# Substitutions in an antibody Fv against a Mobiluncus mulieris toxin

A tryptophan on a β-strand is the landmark of this site on the toxin component of a Mobiluncus mulieris toxin-antitoxin system. The binder is an antibody Fv, numbered sequentially along each chain. All structures and outcomes here are computed predictions, plausible but unverified by measurement.

Target: MSKIIPSAYKHGFTDADILCAWDNYVWQIVEVQEPPKVIRLGYDSKARALEVGGVFDSEDWLIIHAMKARKKYLQQVPMPVRGYLL

Starting design: VH: EVQLVESGGGLVQPGGSLRLSCAASGFSISLDAMSWVRQAPGKGLEWVSVIEIPGSTNYADSVKGRFTISRHNSKNTLYLQMNSLRAEDTAVYYCARKKNFISVWGQGTTVTVSS VL: DIVMTQSPSFLSASVGDRVTITCRASQGVKSYRLAWYQQKPGKAPKLLIYAANALESGVPSRFSGSGSGTEFTLTISSLQPEDFATYYCQQNGKYNILTFGQGTKLEIK

Modelled complex:
């Protein structure tokens, strides 16, 4: 189960937007092995490309971050797949 | 190099149990989704089970309640515990690493369920 | 649950032929979650195409993928002897639930 914490709302995206991008991600990037931290690149319910960050806390994913997808993460996606996020 | 090596297959009677192992090298299984996919003789590929980061699991309906996927992170080993085996479970079982797609498959281990 | 149906299930072709294999989904599938695999007898499958149209590293350019929604195709532009194998489409669902097509066996004519 995923829980969204207050820091994820900083850029004004709703629960529905964030969960849509998180659950239906195009590409996942592992940032930290221990504890697990990932960035999921996906579309929200309004077709905006988001980066959504999550950290696993032993029981749940904590969604800690959500904003418009930035170049630094988009560049880590294979070139053929980036088209889906542009 | 990234490798997956399955073991533990064999001949077992219906109702019996087996545990499959998949030894991973070249990456940490704690960082990726790991999956079992099987192939009955002369048939196509069938997904069996997945274990995700952080260890949440899912199963095909045909094995739910009978099979358990698990991993031992320090041994870098994936397991499939198969209980209450049936003839239709006869297949080659592949271990698979899934980052975003299955990019690495093991060689497979054969399970035969027969009287 | 999504059902993936390949056509044809069996195909006989000659070296040099252009071959097209179709995968149809029972409901819409995100193109970025669609993959194609090649499997030769006695061997594990090998990833060919990911995200519907992206070639995996080391895969010859004669392989291509296309499609969206409920219909996807794998094309081999000029069949080579090493291409005789079974081909599977696969979609990656929510929670890493995978669904494979039933396979298309490509044999030499």
């Amino acid at each position: 189960m995923s829980k969204i914490i207050p820091s994820a709302y900083k850029h004004g995206f709703t629960d529905a937007d964030i969960l849509c991008a998180w659950d239906n991600y195009v590409w996942q990037i592992v940032e930290v092995q221990e504890p697990p931290k990932v960035i999921r690149l996906g579309y929200d319910s309004k077709a905006r490309a988001l980066e959504v960050g999550g950290v696993f806390d032993s029981e749940d994913w904590l969604i800690i971050h959500a904003m418009k997808a930035r170049k630094k993460y988009l560049q880590q996606v294979p070139m053929p797949v980036r088209g889906y996020l542009l | 190099e990234v490798q997956l090596v399955e073991s533990g297959g064999g001949l077992v009677q219906p109702g019996g149990s087996l545990r499959l192992s998949c030894a991973a090298s070249g990456f940490s299984i704690s960082l990726d989704a790991m999956s079992w996919v099987r192939q009955a003789p002369g048939k196509g590929l069938e997904w069996v089970s997945v274990i995700e980061i952080p260890g949440s699991t899912n199963y095909a309906d045909s094995v739910k309640g009978r099979f358990t996927i698990s991993r031992h992170n320090s041994k870098n080993t994936l397991y499939l515990q198969m209980n209450s085996l049936r003839a239709e479970d006869t297949a080659v079982y592949y271990c698979a690493r899934k980052k975003n797609f299955i990019s690495v498959w093991g060689q497979g281990t054969t399970v035969t369920v027969s009287s | 649950d999504i059902v993936m149906t390949q056509s044809p299930s069996f195909l006989s072709a000659s070296v040099g032929d252009r071959v097209t294999i179709t995968c149809r989904a029972s409901q819409g599938v995100k193109s970025y979650r669609l993959a194609w695999y090649q499997q030769k007898p006695g061997k594990a499958p090998k990833l060919l195409i990911y995200a519907a149209n992206a070639l995996e590293s080391g895969v010859p350019s004669r392989f291509s993928g296309s499609g969206s929604g409920t219909e996807f195709t794998l094309t081999i532009s000029s069949l080579q002897p090493e291409d005789f194998a079974t081909y599977y489409c696969q979609q990656n669902g929510k929670y890493n639930i995978l669904t494979f097509g039933q396979g298309t066996k490509l044999e030499i004519k």

At the start, heavy-chain CDR-H3 meets that tryptophan, target W27, while CDR-H1 reaches target Q33 and CDR-H2 covers target P36, F56 and W61. The light chain spans target D23 to V26 and a helical patch of P80, V81 and Y84.

## 1. Heavy-chain L31S

Swap in heavy-chain L31S and the binder ends up a stronger predicted binder. This CDR-H1 position touches target Q33 as either leucine or serine, so the contacts do not explain the gain. A small polar side chain may simply suit a glutamine neighbour better. The substitution is carried forward.

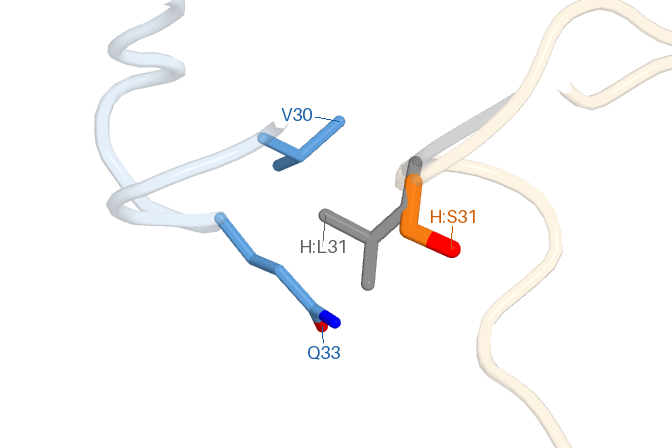
Heavy-chain L31S near target V30 and Q33, with the old side chain in gray, the new one in orange and target residues in blue. Here and below, any dashes link polar atoms that lie close in one sampled model; the text goes by what most predictions agree on, which may be fewer bonds.

## 2. Light-chain Y32W

In terms of binding, light-chain Y32W is predicted to be on par with the best design so far. In CDR-L1, the tyrosine hydrogen-bonds to the backbone of target N24 and lies against Y25, V26 and Y84. Tryptophan keeps the V26 and Y84 contacts and bonds to the Y25 backbone instead. Either aromatic donor seems able to do the job, and tyrosine stays.

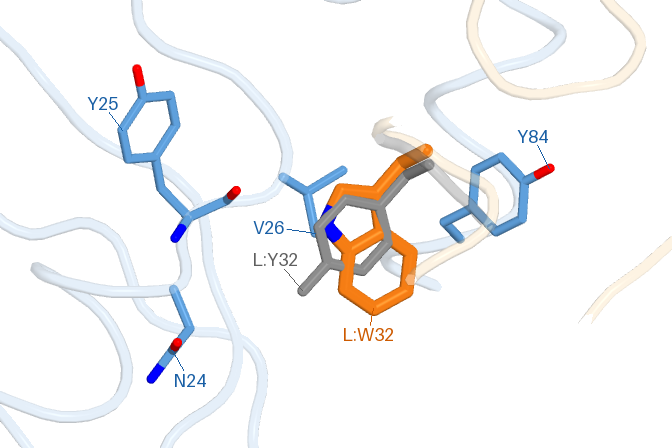
Light-chain Y32W with target N24, Y25, V26 and Y84.

## 3. Heavy-chain N100V

After heavy-chain N100V, the binder shows a large loss in predicted affinity. The CDR-H3 asparagine rests against target W27 and hydrogen-bonds to the Q28 backbone. Valine still touches W27 but has no polar group to make that bond. Heavy-chain S31 and I53 also lose target Q33 and P36, respectively, suggesting that the bond helps seat the heavy chain.

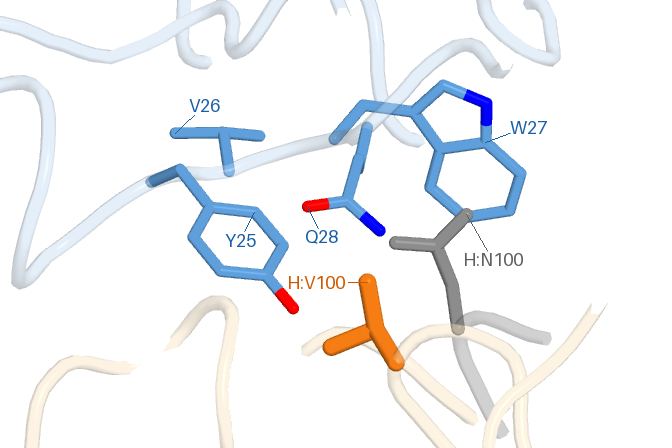
Heavy-chain N100V beside target Y25, V26, W27 and Q28.

## 4. Heavy-chain N100Y

The heavy-chain N100Y mutant is expected to lose much of its affinity. It has no reliable modelled placement on the target, so its contacts cannot be read. Tyrosine can hydrogen-bond, but its hydroxyl probably reaches too far to replace a compact amide beside the target backbone. Asparagine stays.

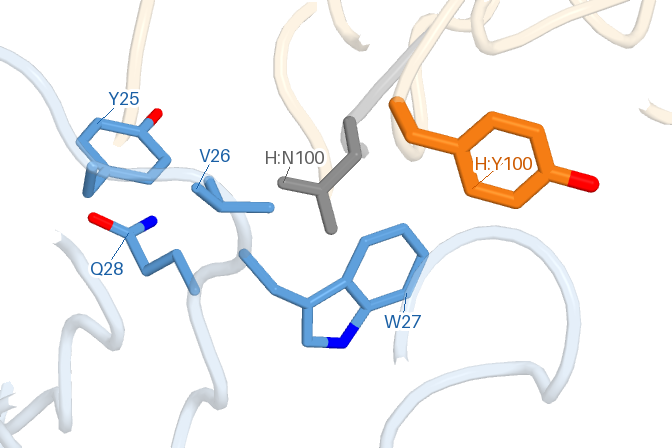
Heavy-chain N100Y with target Y25 through Q28.

## 5. Light-chain S31P

Swap in light-chain S31P and the mutant is predicted to bind much like the best design so far. Serine and proline both touch target Y84 from CDR-L1, and light-chain framework residue Y50 picks up target W27. The serine hydroxyl appears dispensable, but proline offers no advantage and is not kept.

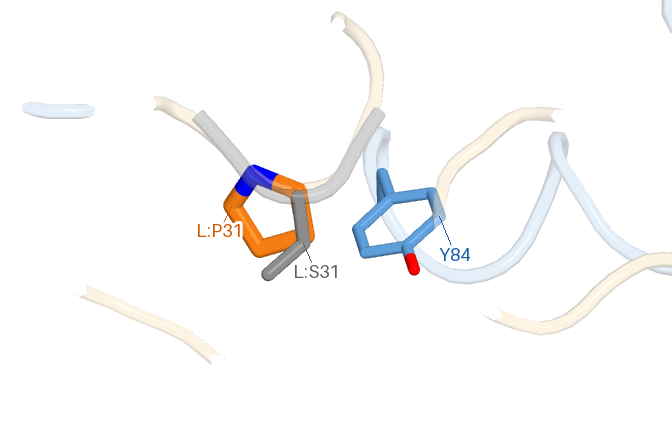
Light-chain S31P next to target Y84.

## 6. Light-chain S31N

For target binding, light-chain S31N presumably makes the binder inferior to the best design so far. Asparagine retains the contact with target Y84, leaving no obvious cause for the loss. Since proline is tolerated, this spot may prefer a compact residue to a longer polar one.

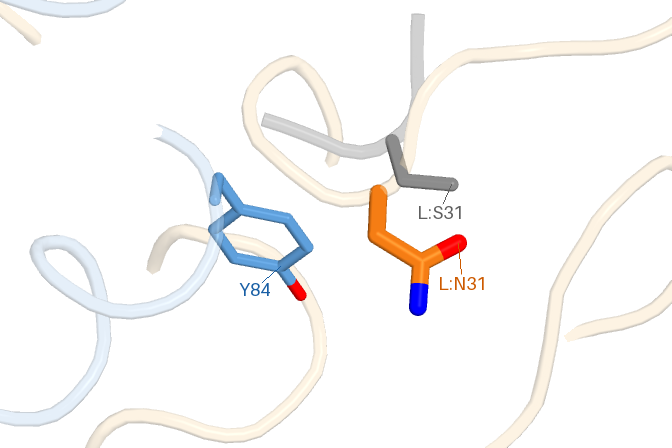
Light-chain S31N against target Y84.

## 7. Light-chain Y32M

After light-chain Y32M, computed affinity falls far below that of the best design so far. The mutant finds no convincing binding position. Methionine lacks both the flat ring that meets target V26 and Y84 and the hydroxyl that bonds to the N24 backbone. Tryptophan, with a ring and a donor, is tolerated here, so their absence is the likely problem.

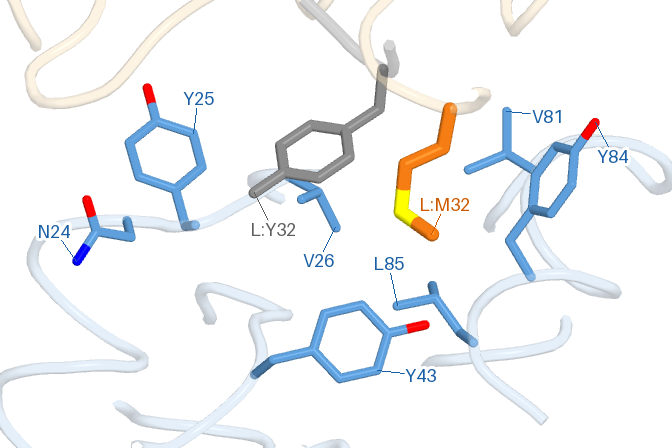
Light-chain Y32M among target N24, Y25, V26, Y43, V81, Y84 and L85.

## 8. Heavy-chain S30L and P54A

The mutant combining heavy-chain S30L and P54A is predicted to gain affinity. In CDR-H1, serine has no persistent partner, whereas leucine reaches target E34, perhaps along the aliphatic part of its side chain. In CDR-H2, alanine keeps proline's contacts with target F56 and W61. Heavy-chain I53 adds contact with target W61, and light-chain Y50 with target W27.

The longer reach, a more pliable CDR-H2 or both could be responsible, as neither substitution is tested alone. Both are carried forward.

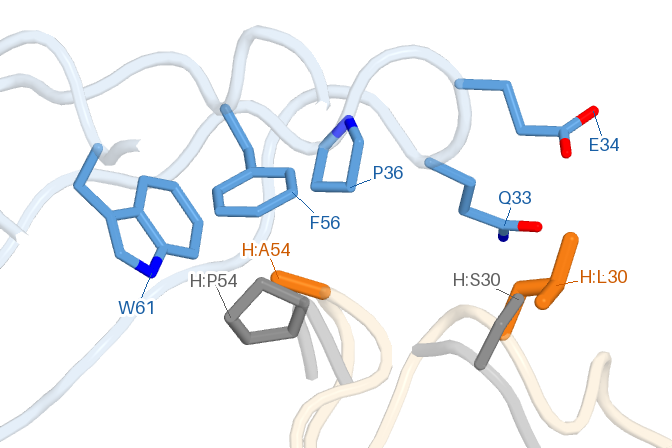
Heavy-chain S30L and P54A with target Q33, E34, P36, F56 and W61.

## 9. Light-chain A54I

Swap in light-chain A54I and the modelled binder ends up weaker. The CDR-L2 alanine touches target P80, and isoleucine extends to V81 as well. Light-chain A51 gains contact with target Y84, but light-chain Y50 loses target W27 and P78, and heavy-chain I53 loses target P36. The extra bulk against the helix may shift the whole Fv, so alanine stays.

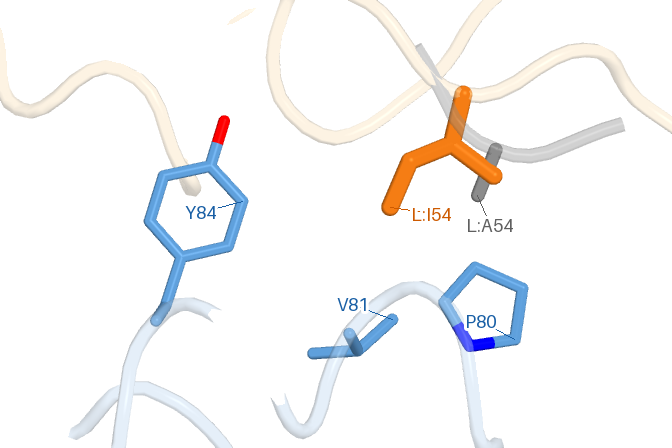
Light-chain A54I facing target P80, V81 and Y84.

## 10. Light-chain Y32I

In predicted binding, light-chain Y32I leaves the mutant inferior to the best design so far. Isoleucine contacts target V26, V81 and Y84 but gives up Y25 and the hydrogen bond to the N24 backbone. Light-chain K94 also loses target D23, and heavy-chain I53 loses target P36. As with methionine, hydrophobicity alone seems unable to replace an aromatic donor.

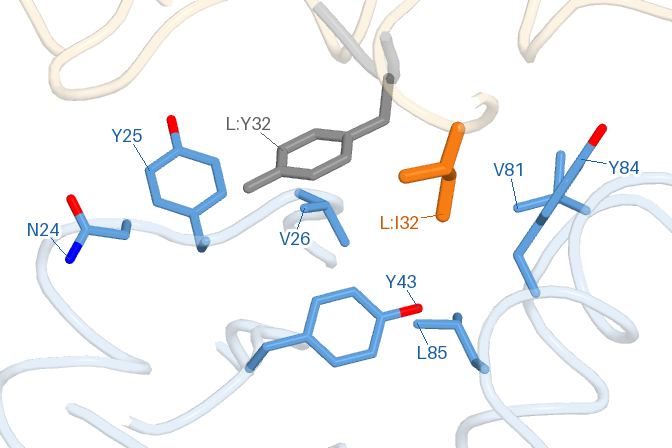
Light-chain Y32I surrounded by target N24, Y25, V26, Y43, V81, Y84 and L85.

## 11. Light-chain A54L

After light-chain A54L, the binder is expected to show a steep loss in affinity. Alanine sits against target P80, while the leucine mutant cannot be placed on the target with any certainty. Together with the isoleucine result, this suggests there is little room beside the helix.

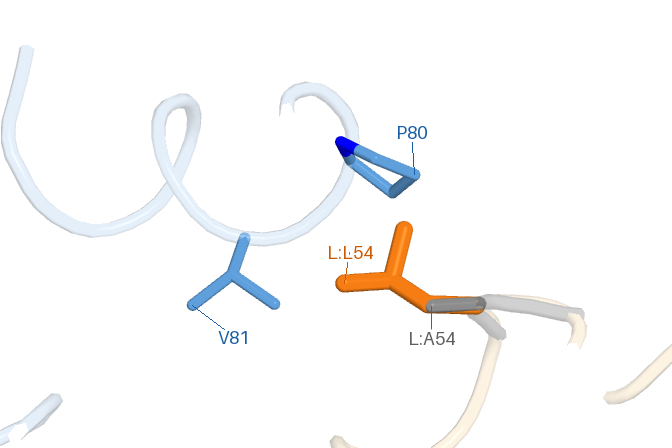
Light-chain A54L, overlaid on the earlier design's pose, with target P80 and V81.

## 12. Light-chain K94Y

The light-chain K94Y mutant is predicted to lose affinity. The CDR-L3 lysine touches target D23, its salt-bridge partner in the starting design. Tyrosine instead leans on target N24 and hydrogen-bonds to it. That bond apparently does not repay the loss of a positive charge near the aspartate, and lysine stays.

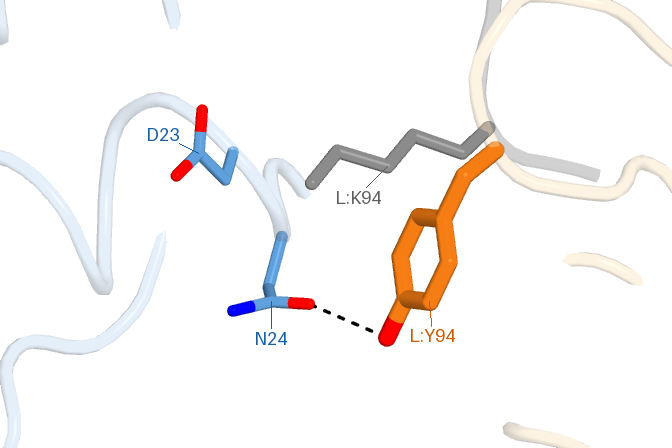
Light-chain K94Y near target D23 and N24.

## 13. Heavy-chain S56P and light-chain A54I

Swap in heavy-chain S56P with light-chain A54I and the result is a weaker predicted binder. In CDR-H2, proline meets target F56, where serine has no lasting contact. The light-chain isoleucine again spans target P80 and V81. Heavy-chain K99 takes over target W27 from N100, which gains a bond to the target V26 backbone.

Light-chain A54I is unfavorable alone and could account for the loss. Proline does not rescue it, and its own effect is unresolved. Neither is kept.

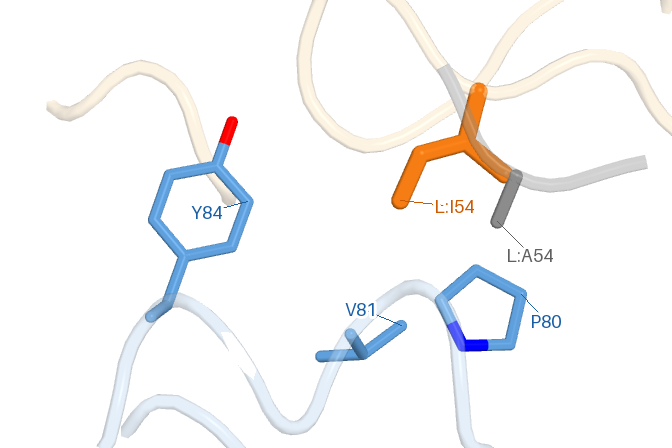
Light-chain A54I alongside target P80, V81 and Y84.

## 14. Heavy-chain F101W

In terms of binding, heavy-chain F101W presumably makes the binder superior to the best design so far. Both rings meet target W27 from CDR-H3, but the indole offers a broader surface. Heavy-chain K99 gains contact with W27, while N100 leaves it and gains a hydrogen bond to the target Y25 backbone. Heavy-chain L30 replaces S31 against target Q33, and heavy-chain I53 loses target P36.

The gain may reflect fuller aromatic contact together with a resettled CDR-H3. The substitution is carried forward.

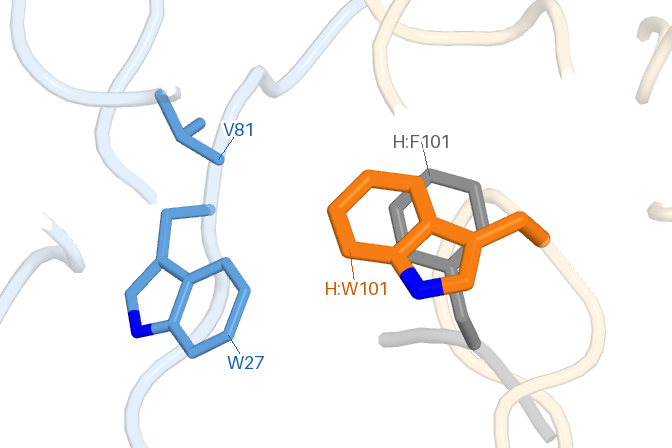
Heavy-chain F101W with target W27 and V81.

## 15. Light-chain A52E

After light-chain A52E, predicted affinity drops sharply. Alanine and glutamate both merely graze target Y84, so direct contacts do not explain this. A larger, charged side chain might disturb CDR-L2, where neighbouring A51 hydrogen-bonds to target Y84 through its backbone. Alanine stays.

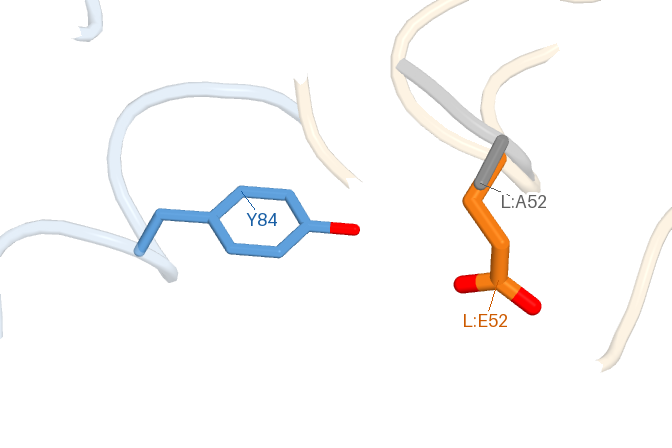
Light-chain A52E near target Y84.

## The final design and what the target wants

The best design overall is mutant 14, carrying heavy-chain S30L, L31S, P54A and F101W with the light chain unchanged. It is predicted to bind far better than the start, with a confidently modelled interface.

Final design: VH: EVQLVESGGGLVQPGGSLRLSCAASGFSILSDAMSWVRQAPGKGLEWVSVIEIAGSTNYADSVKGRFTISRHNSKNTLYLQMNSLRAEDTAVYYCARKKNWISVWGQGTTVTVSS VL: DIVMTQSPSFLSASVGDRVTITCRASQGVKSYRLAWYQQKPGKAPKLLIYAANALESGVPSRFSGSGSGTEFTLTISSLQPEDFATYYCQQNGKYNILTFGQGTKLEIK

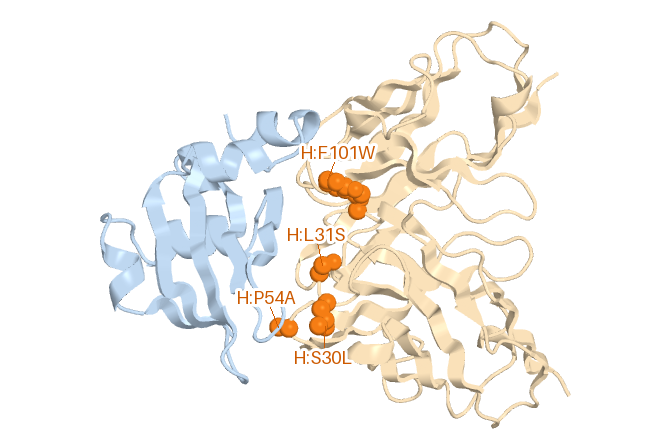
The final complex, with the target in pale blue, the binder in pale orange and side chains that differ from the start as orange spheres.

The predictions favor a broad aromatic at heavy-chain 101 against target W27, and side chains that hydrogen-bond to the target backbone nearby. Heavy-chain 100 prefers asparagine, which finally bonds to the backbone of target Y25 and V26, over valine or tyrosine. Light-chain 32 prefers tyrosine or tryptophan, pairing a backbone bond with ring contact on target V26 and Y84, over methionine or isoleucine.

Toward target Q33 and E34, serine is favored at heavy-chain 31. Heavy-chain L30 is favored as a pair with heavy-chain A54, which joins I53 on the patch formed by target F56 and W61. Lysine is preferred to tyrosine at light-chain 94, although its contact with target D23 does not persist in the final model.

Around the target helix bearing P80 and Y84, the predictions favor compact residues: serine or proline at light-chain 31, and alanine at light-chain 52 and 54. They disfavor asparagine at 31, glutamate at 52, and isoleucine or leucine at 54, even where the larger side chain touches more of the target.